Designing a minibinder against Thoeris anti-defense 2-like domain-containing protein

The target is Thoeris anti-defense 2-like domain-containing protein, or a domain of it: MDFGSALVALKDGKRVSRAGWNGKGMFLFLVPGSHFKVNRPPLLGIYPEGTGIDYRPHIDMKTAQGDVVPWVASQSDLLCEDWGIVE

The starting binder is: MSRREIREFGEILADNAMQLPPEELEQFLASGREEARNMQPRTEGLRDAQEVMREAYRYIARRLRAAA

Predicted structure:
């Protein structure tokens, strides 16, 4: 599927990967945003207690090594059509 | 996708890209905008992707100008 369809799947809570990643266990997932009030370090040392914080949503990648890192879309990721949903 | 969803994903992709070092971010933006401009989407999903990319690159460019 194309990248636009992959984005819809991510919003639906699915995990997506490219066929070109050759089944190395790599996939993307959407981390939903959250809102909380500062009440403990390290933020308590940076913001006044009770400061409202919006933690914005982001897309992460599970790497072939098993780590989770922020994902930055490459140009080929955006233009390819080999996206699929990971079960 | 709706116009709201396109904007939301554009901001998500932009936020992730803003984690790059400044020089890499500028190269990412310049080359990405060029390719998105030249894209001829054949499907609704590719058209949505093009619109999301344009939103992301516009958002990044605005942030970089404000920071300069």
């Amino acid at each position: 599927m194309d990248f636009g369809s992959a984005l819809v799947a991510l919003k639906d809570g699915k995990r997506v990967s490219r066929a070109g990643w050759n089944g190395k266990g790599m996939f993307l997932f959407l981390v939903p945003g959250s809102h909380f009030k500062v009440n403990r370090p390290p933020l308590l040392g940076i913001y006044p207690e009770g400061t409202g914080i919006d933690y914005r949503p982001h897309i992460d990648m599970k790497t072939a090594q098993g780590d989770v890192v922020p994902w930055v879309a490459s140009q080929s990721d955006l233009l390819c059509e080999d996206w699929g949903i990971v079960e | 996708m709706s116009r709201r969803e396109i904007r939301e994903f554009g901001e998500i992709l932009a936020d992730n890209a803003m984690q790059l070092p400044p020089e890499e971010l500028e190269q990412f933006l310049a080359s990405g905008r060029e390719e998105a401009r030249n894209m001829q989407p054949r499907t609704e999903g590719l058209r949505d992707a093009q619109e999301v990319m344009r939103e992301a690159y516009r958002y990044i460019a605005r942030r970089l100008r404000a920071a300069a």

Every structure and outcome here comes from computed predictions, not from measurements of binding.

1. What does M1->Y do at the binder's tip, where methionine rests against target L7 and V8? The mutant comes out behind the starting design in the prediction. The tyrosine cannot be placed reliably, so its contacts are unknown. A rigid ring may suit this spot less well than a flexible chain. The starting sequence remains the working design.

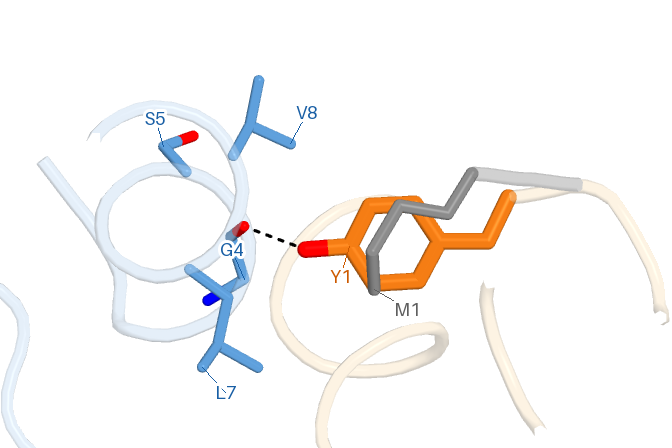
M1->Y near target G4, S5, L7 and V8, with the old side chain in gray, the new one in orange and target residues in blue. These views use one predicted model apiece and draw its polar contacts as dashes; the text goes by what most predictions agree on, which may be fewer bonds.

2. What happens with E5->I and F9->L in the binder's first helix? E5 forms a salt bridge with target K11, while F9 lies against target L7 and K11. Predicted affinity is about the same, and neither mutation is kept. I5 makes no lasting contact, but L9 retains both partners. Binder I12 gains target L30, perhaps offsetting losses that include the salt bridge from binder R42 to target E81.

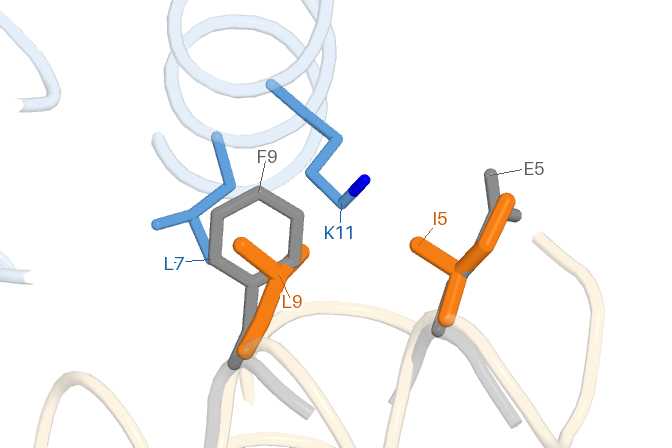
E5->I and F9->L with target L7 and K11.

3. Does E51->A matter, at a third-helix position with no regular target partner? It is computed to be neutral and is not adopted. Alanine makes no stable contact either, suggesting that the interface does not depend on this charge.

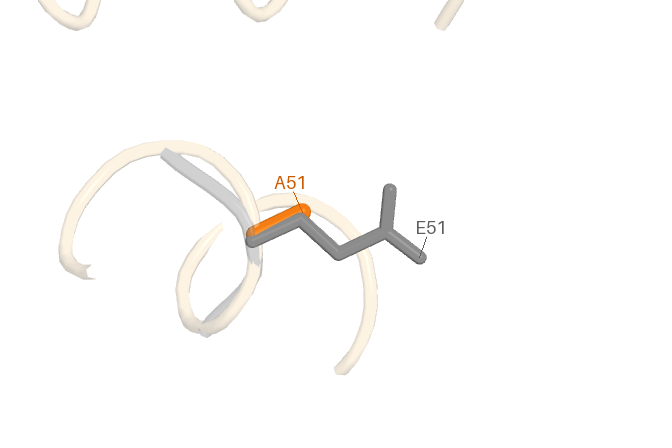
E51->A, with no target residue close enough to draw.

4. How does S31->I fare in the second helix, where the serine side chain has no settled contact? The prediction hardly moves, so serine stays. Isoleucine reaches target Q75, but a hydrophobic touch against this polar side chain probably offers little.

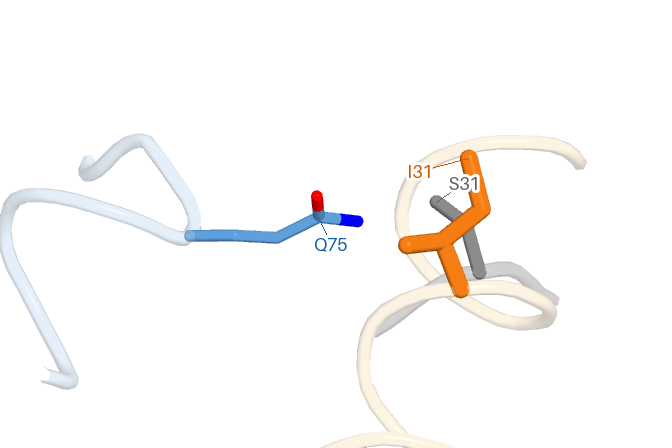
S31->I beside target Q75.

5. What follows from F28->H, which replaces a second-helix ring lying against target V72? The mutant comes out level in the prediction and is set aside. The smaller, more polar histidine only grazes target V72 and A73, so phenylalanine's packing alone may contribute little.

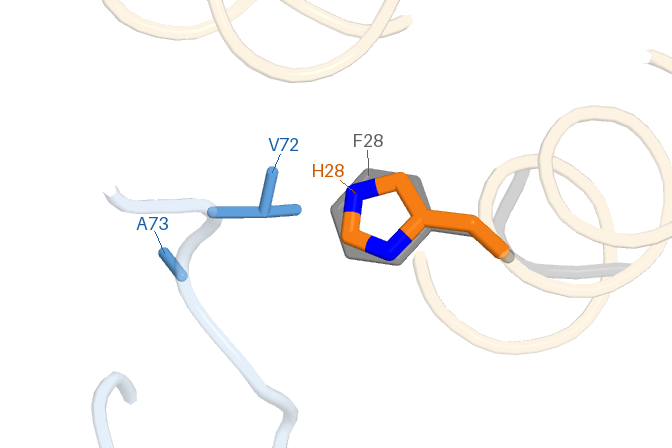
F28->H beside target V72 and A73.

6. What if F9->L is combined with A30->R and A36->T? F9 touches target L7 and K11, while neither second-helix alanine engages the target. Predicted binding is essentially unchanged, and the working design stands. L9 keeps only target K11, and R30 and T36 find no stable partner. Binder I12 gains target L30 while binder L13 loses target F3, among other losses, so the shifts may cancel.

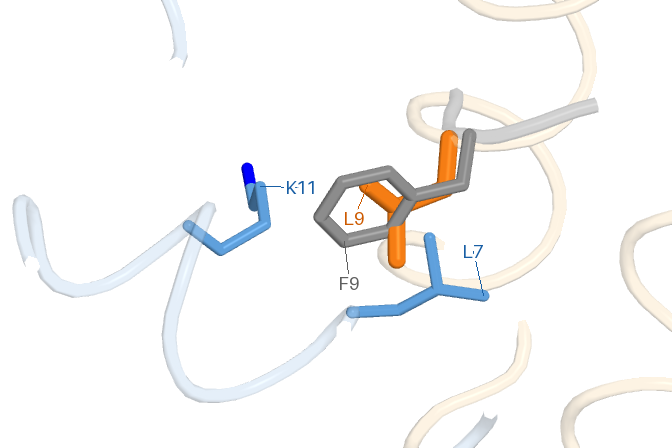
F9->L with target L7 and K11.

7. How do F28->Y and A36->T act together? F28 sits against target V72, and A36 has no consistent contact. The pair is predicted to improve binding, and this mutant becomes the working design. Y28 preserves the ring packing and adds a hydrogen bond to the backbone of target A73, while T36 brushes target L78. Tyrosine's hydroxyl is a plausible source of the gain, but neither mutation is tested alone.

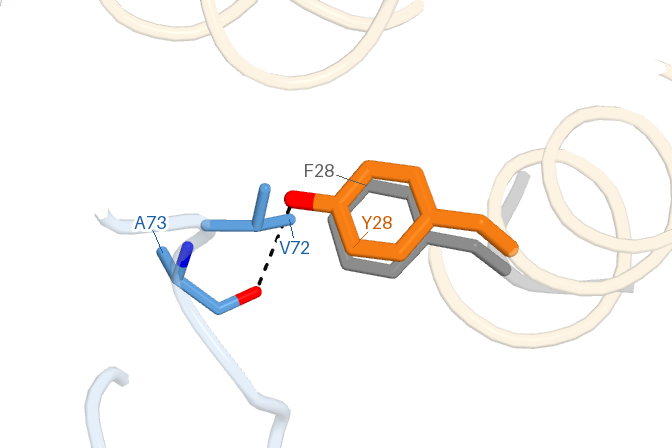
F28->Y beside target V72 and A73.

8. What comes of F9->L, A30->R and M39->A? F9 meets target L7 and K11, A30 has no partner, and M39, in the loop after the second helix, touches target L79. The combination is computed to be neutral and is dropped. L9 holds both contacts, while R30 and A39 make none that persist. Binder I12 gains target L30 and binder N16 settles against target W71, possibly balancing the lost loop contact and a lost salt bridge to target K11.

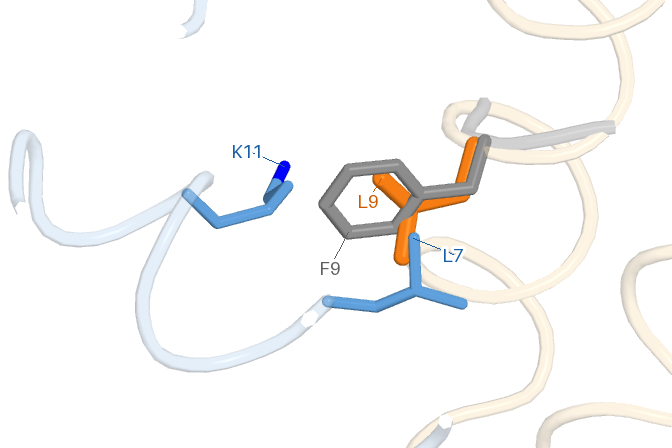
F9->L near target L7 and K11.

9. What does F9->L do by itself, removing the ring that meets target L7 and K11? Predicted affinity is similar, so the working design is unchanged. Leucine contacts only target K11, and binder I12 again reaches target L30 as other contacts shift. An aromatic ring appears unnecessary here when another hydrophobic side chain takes its place.

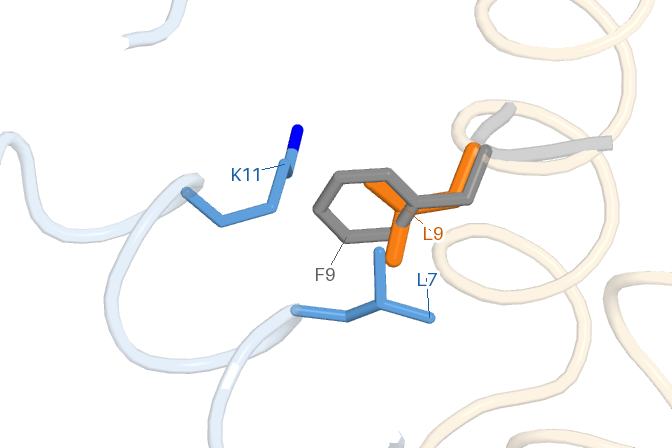
F9->L alongside target L7 and K11.

10. What is the effect of Y28->W, T43->N and V52->N? Y28 touches target V72 and hydrogen-bonds to target A73, loop residue T43 hydrogen-bonds to target D2, and third-helix V52 lies against target L7. Predicted affinity is far lower, and the mutant is rejected. No reliable arrangement emerges for the new residues. Tryptophan is bulkier and lacks the hydroxyl, N43 may miss threonine's bond, and N52 brings polarity to a hydrophobic contact. Any of these could contribute.

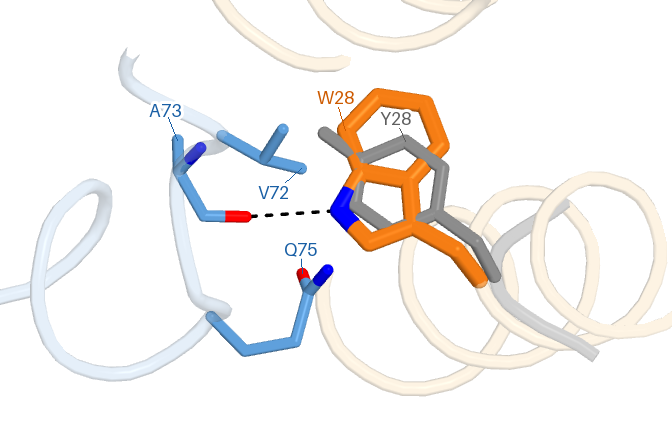
Y28->W with target V72, A73 and Q75.

11. Do N38->R and L46->M change anything? N38, in the second helix, has no regular partner, while L46, in the third, touches target D2 and E81. The prediction is about even, and neither mutation is retained. R38 stays unengaged and M46 only skims those two acidic residues, suggesting that leucine's packing there is not essential.

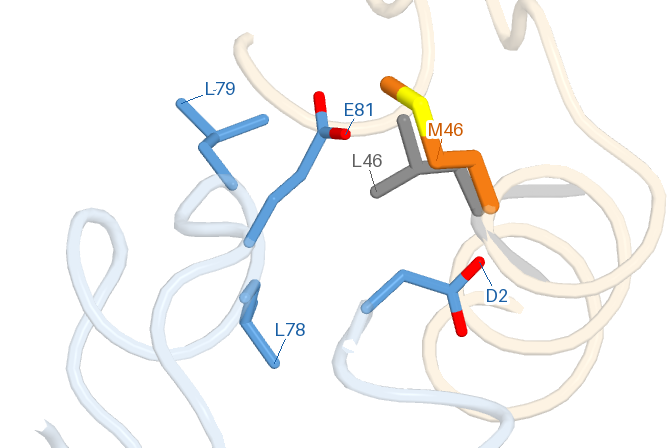
L46->M with target D2, L78, L79 and E81.

12. What about F9->L with Q40->R? F9 contacts target L7 and K11, and loop residue Q40 has no stable target contact. Computed binding stays much the same, as does the working design. L9 keeps both neighbors and R40 finds none, so the added positive charge apparently goes unused.

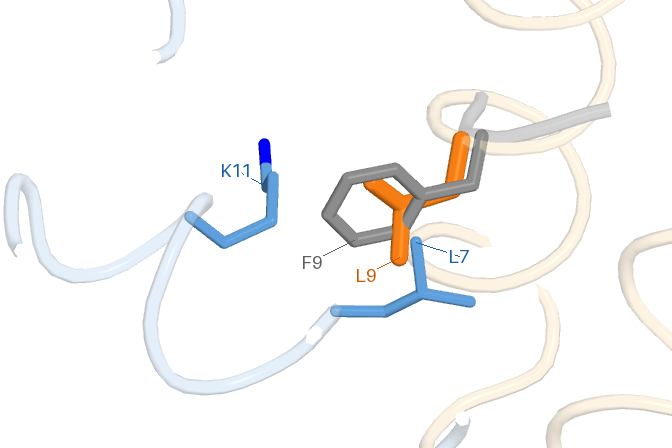
F9->L next to target L7 and K11.

13. How does the interface respond to D15->Y and M39->F? First-helix D15 forms a salt bridge with target R56, and M39 leans on target L79. The mutant roughly ties in the prediction and is not carried forward. Y15 lies against target R56 and H58, while F39 maintains the contact with target L79. Ring packing may compensate for the missing salt bridge, although the two mutations' effects cannot be separated.

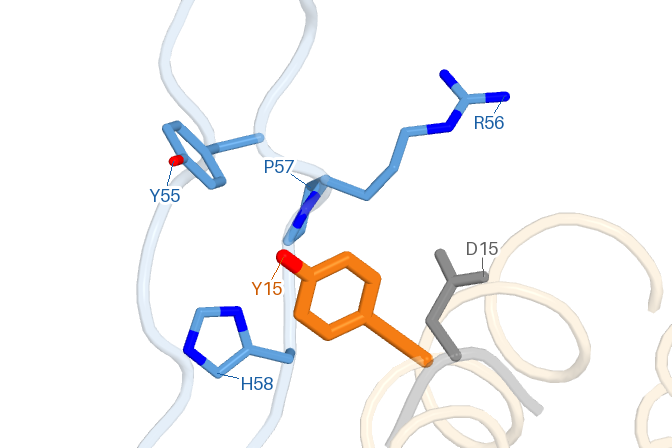
D15->Y with target Y55, R56, P57 and H58.

14. What happens when E5->I, F9->L and L46->M come together? E5 pairs with target K11, F9 touches target L7 and K11, and L46 meets target D2 and E81. This mutant comes out ahead in the prediction, and all three mutations enter the working design. I5 has no lasting contact, L9 only brushes its partners, and M46 rests on target D2. Elsewhere, binder I12, E35 and M39 gain target L30, L79 and L78, respectively. The benefit may come from this wider resettling, with no single mutation clearly responsible.

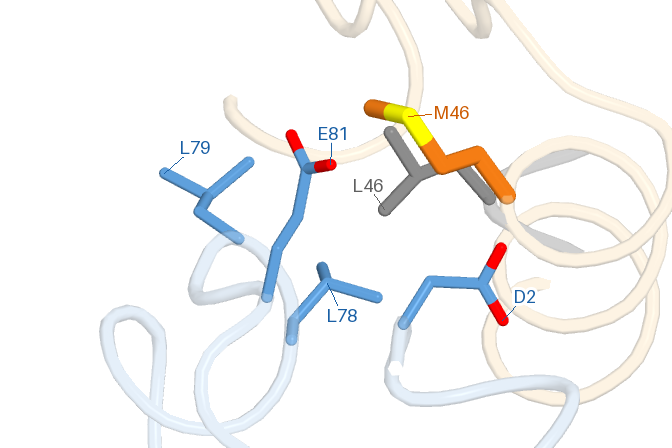
L46->M near target D2, L78, L79 and E81.

15. Does R54->M matter, given that this third-helix arginine has no consistent target contact? The mutation is computed to be favorable and joins the working design. Methionine has no such contact either, so direct interactions do not explain the result. Binder T36 gains a hydrogen bond to target Q75 and packing against target L78, and binder M46 reaches target E81, while other contacts with target Q75 and L79 lapse. A small shift in how the helices sit is one possibility.

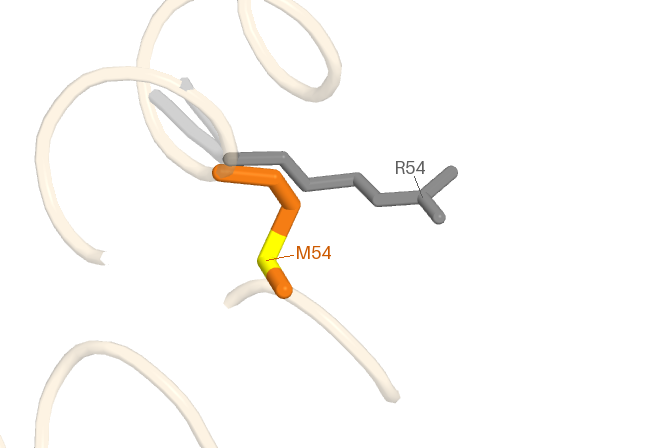
R54->M, with no target residue near enough to show.

16. What does M39->A do alone, now that methionine lies against both target L78 and L79? It is predicted to impair binding, so M39 stays. Alanine scarcely reaches target L79, although binder M46 picks up that residue. A large side chain probably covers this hydrophobic patch better. The same mutation is tolerated in mutant 8, but there it has companions, and M39 has only target L79 to lose.

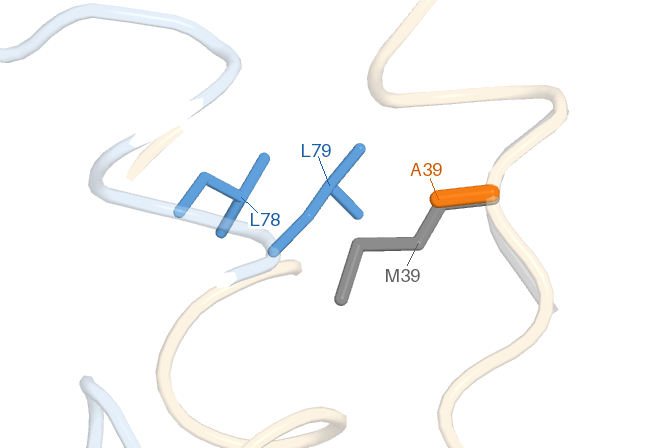
M39->A beside target L78 and L79.

17. What results from S31->I, N38->R and E51->A, which replace three side chains without settled target partners? Predicted affinity barely changes, and none is adopted. The replacements also make no lasting contacts, suggesting that these side chains have little influence on the interface.

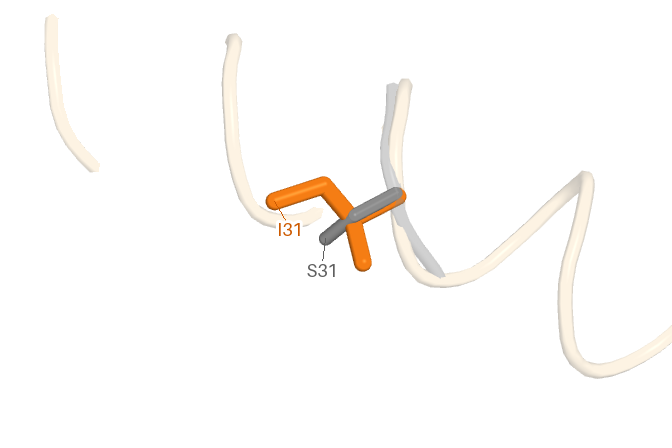
S31->I, with no target residue within drawing range.

18. How do A30->R, S31->I and M39->A fare as a set? Of the original side chains, only M39 engages the target, at L78 and L79. The set is computed to be unfavorable and is discarded. R30 and I31 find no stable partners, and A39 merely grazes target L79. New contacts from binder G32 to target Q75 and binder M46 to target L79 apparently fail to compensate. The shortened side chain at 39 is the likely cause, since mutant 16 isolates that mutation.

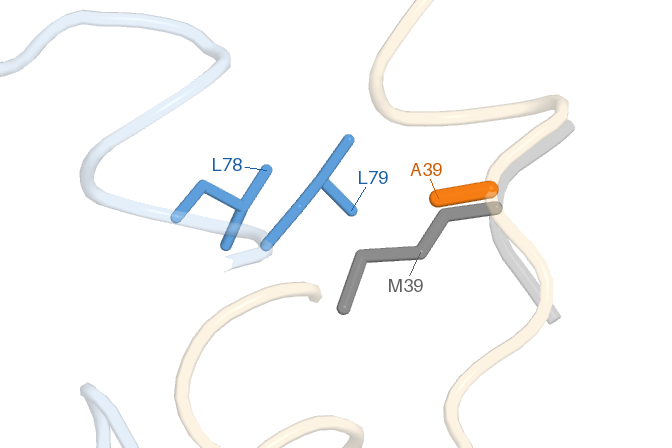
M39->A with target L78 and L79.

19. What do M1->A, D15->K and R42->F do together? M1 lightly touches target G4 and V8, while D15 and loop residue R42 form salt bridges with target R56 and E81, respectively. The mutant comes out far behind in the prediction and is not kept. A1 brushes target V8, K15 puts a positive charge against positive target R56, and F42 loses hold of the target. Repulsion on top of the lost salt bridges is a likely explanation, though each mutation's share is unknown.

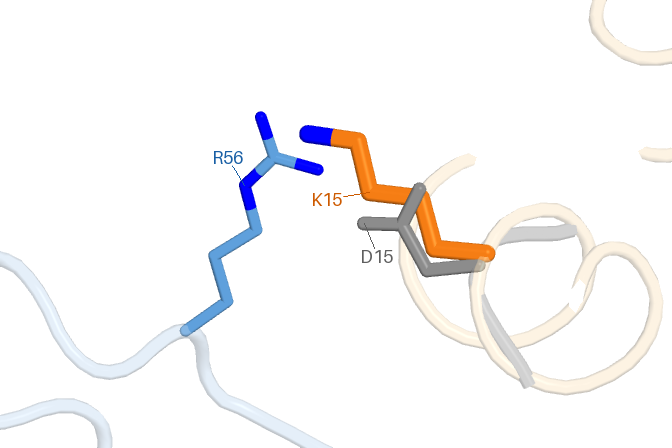
D15->K beside target R56.

The best design overall is mutant 15, which carries E5->I, F9->L, F28->Y, A36->T, L46->M and R54->M. It comes out far ahead of the start in the prediction, with a confidently modelled interface.

Its sequence is: MSRRIIRELGEILADNAMQLPPEELEQYLASGREETRNMQPRTEGMRDAQEVMMEAYRYIARRLRAAA

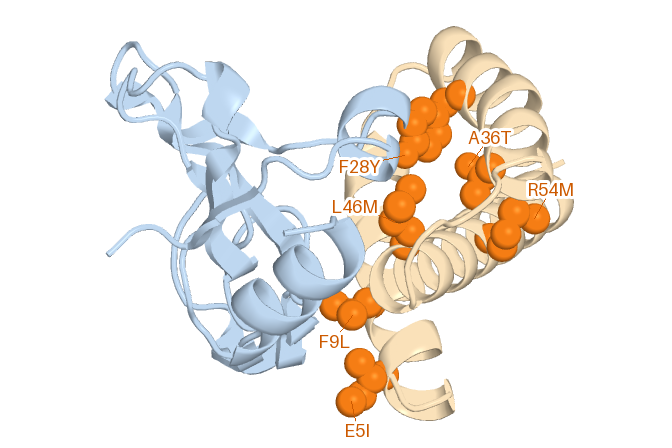
The whole final complex, with the target in pale blue, the binder in pale orange and side chains that differ from the start as orange spheres.

Against this target, the predictions favor broad hydrophobic packing supported by well-placed polar groups. Binder I12 lies against target L30, P57, H58 and I59, binder L13, A49 and V52 cover the patch formed by target F3 and L7, and binder M53 meets target A73 and L78. Binder N16 hydrogen-bonds to the backbone of target I59 and W71, and binder T43 to target D2. None of these positions is varied alone, so their importance is inferred mainly from the structure.

Among the mutations, the predictions favor tyrosine at binder position 28 together with threonine at 36, which in the final model hydrogen-bond to target A73 and Q75. They also favor a large hydrophobic side chain at 39 for target L78 and L79. Binder I5, L9 and M46 are favorable as a group, and M54 appears to help indirectly. An acidic residue at 15 complements target R56, though tyrosine is tolerated in one combination, and arginine at 42 complements target E81.

The predictions argue against tyrosine at binder position 1 and, in the final setting, alanine at 39. They weigh most heavily against two combinations: one puts tryptophan at 28 with asparagines at 43 and 52, and the other shortens M1, faces target R56 with a like charge and removes the salt bridge to target E81.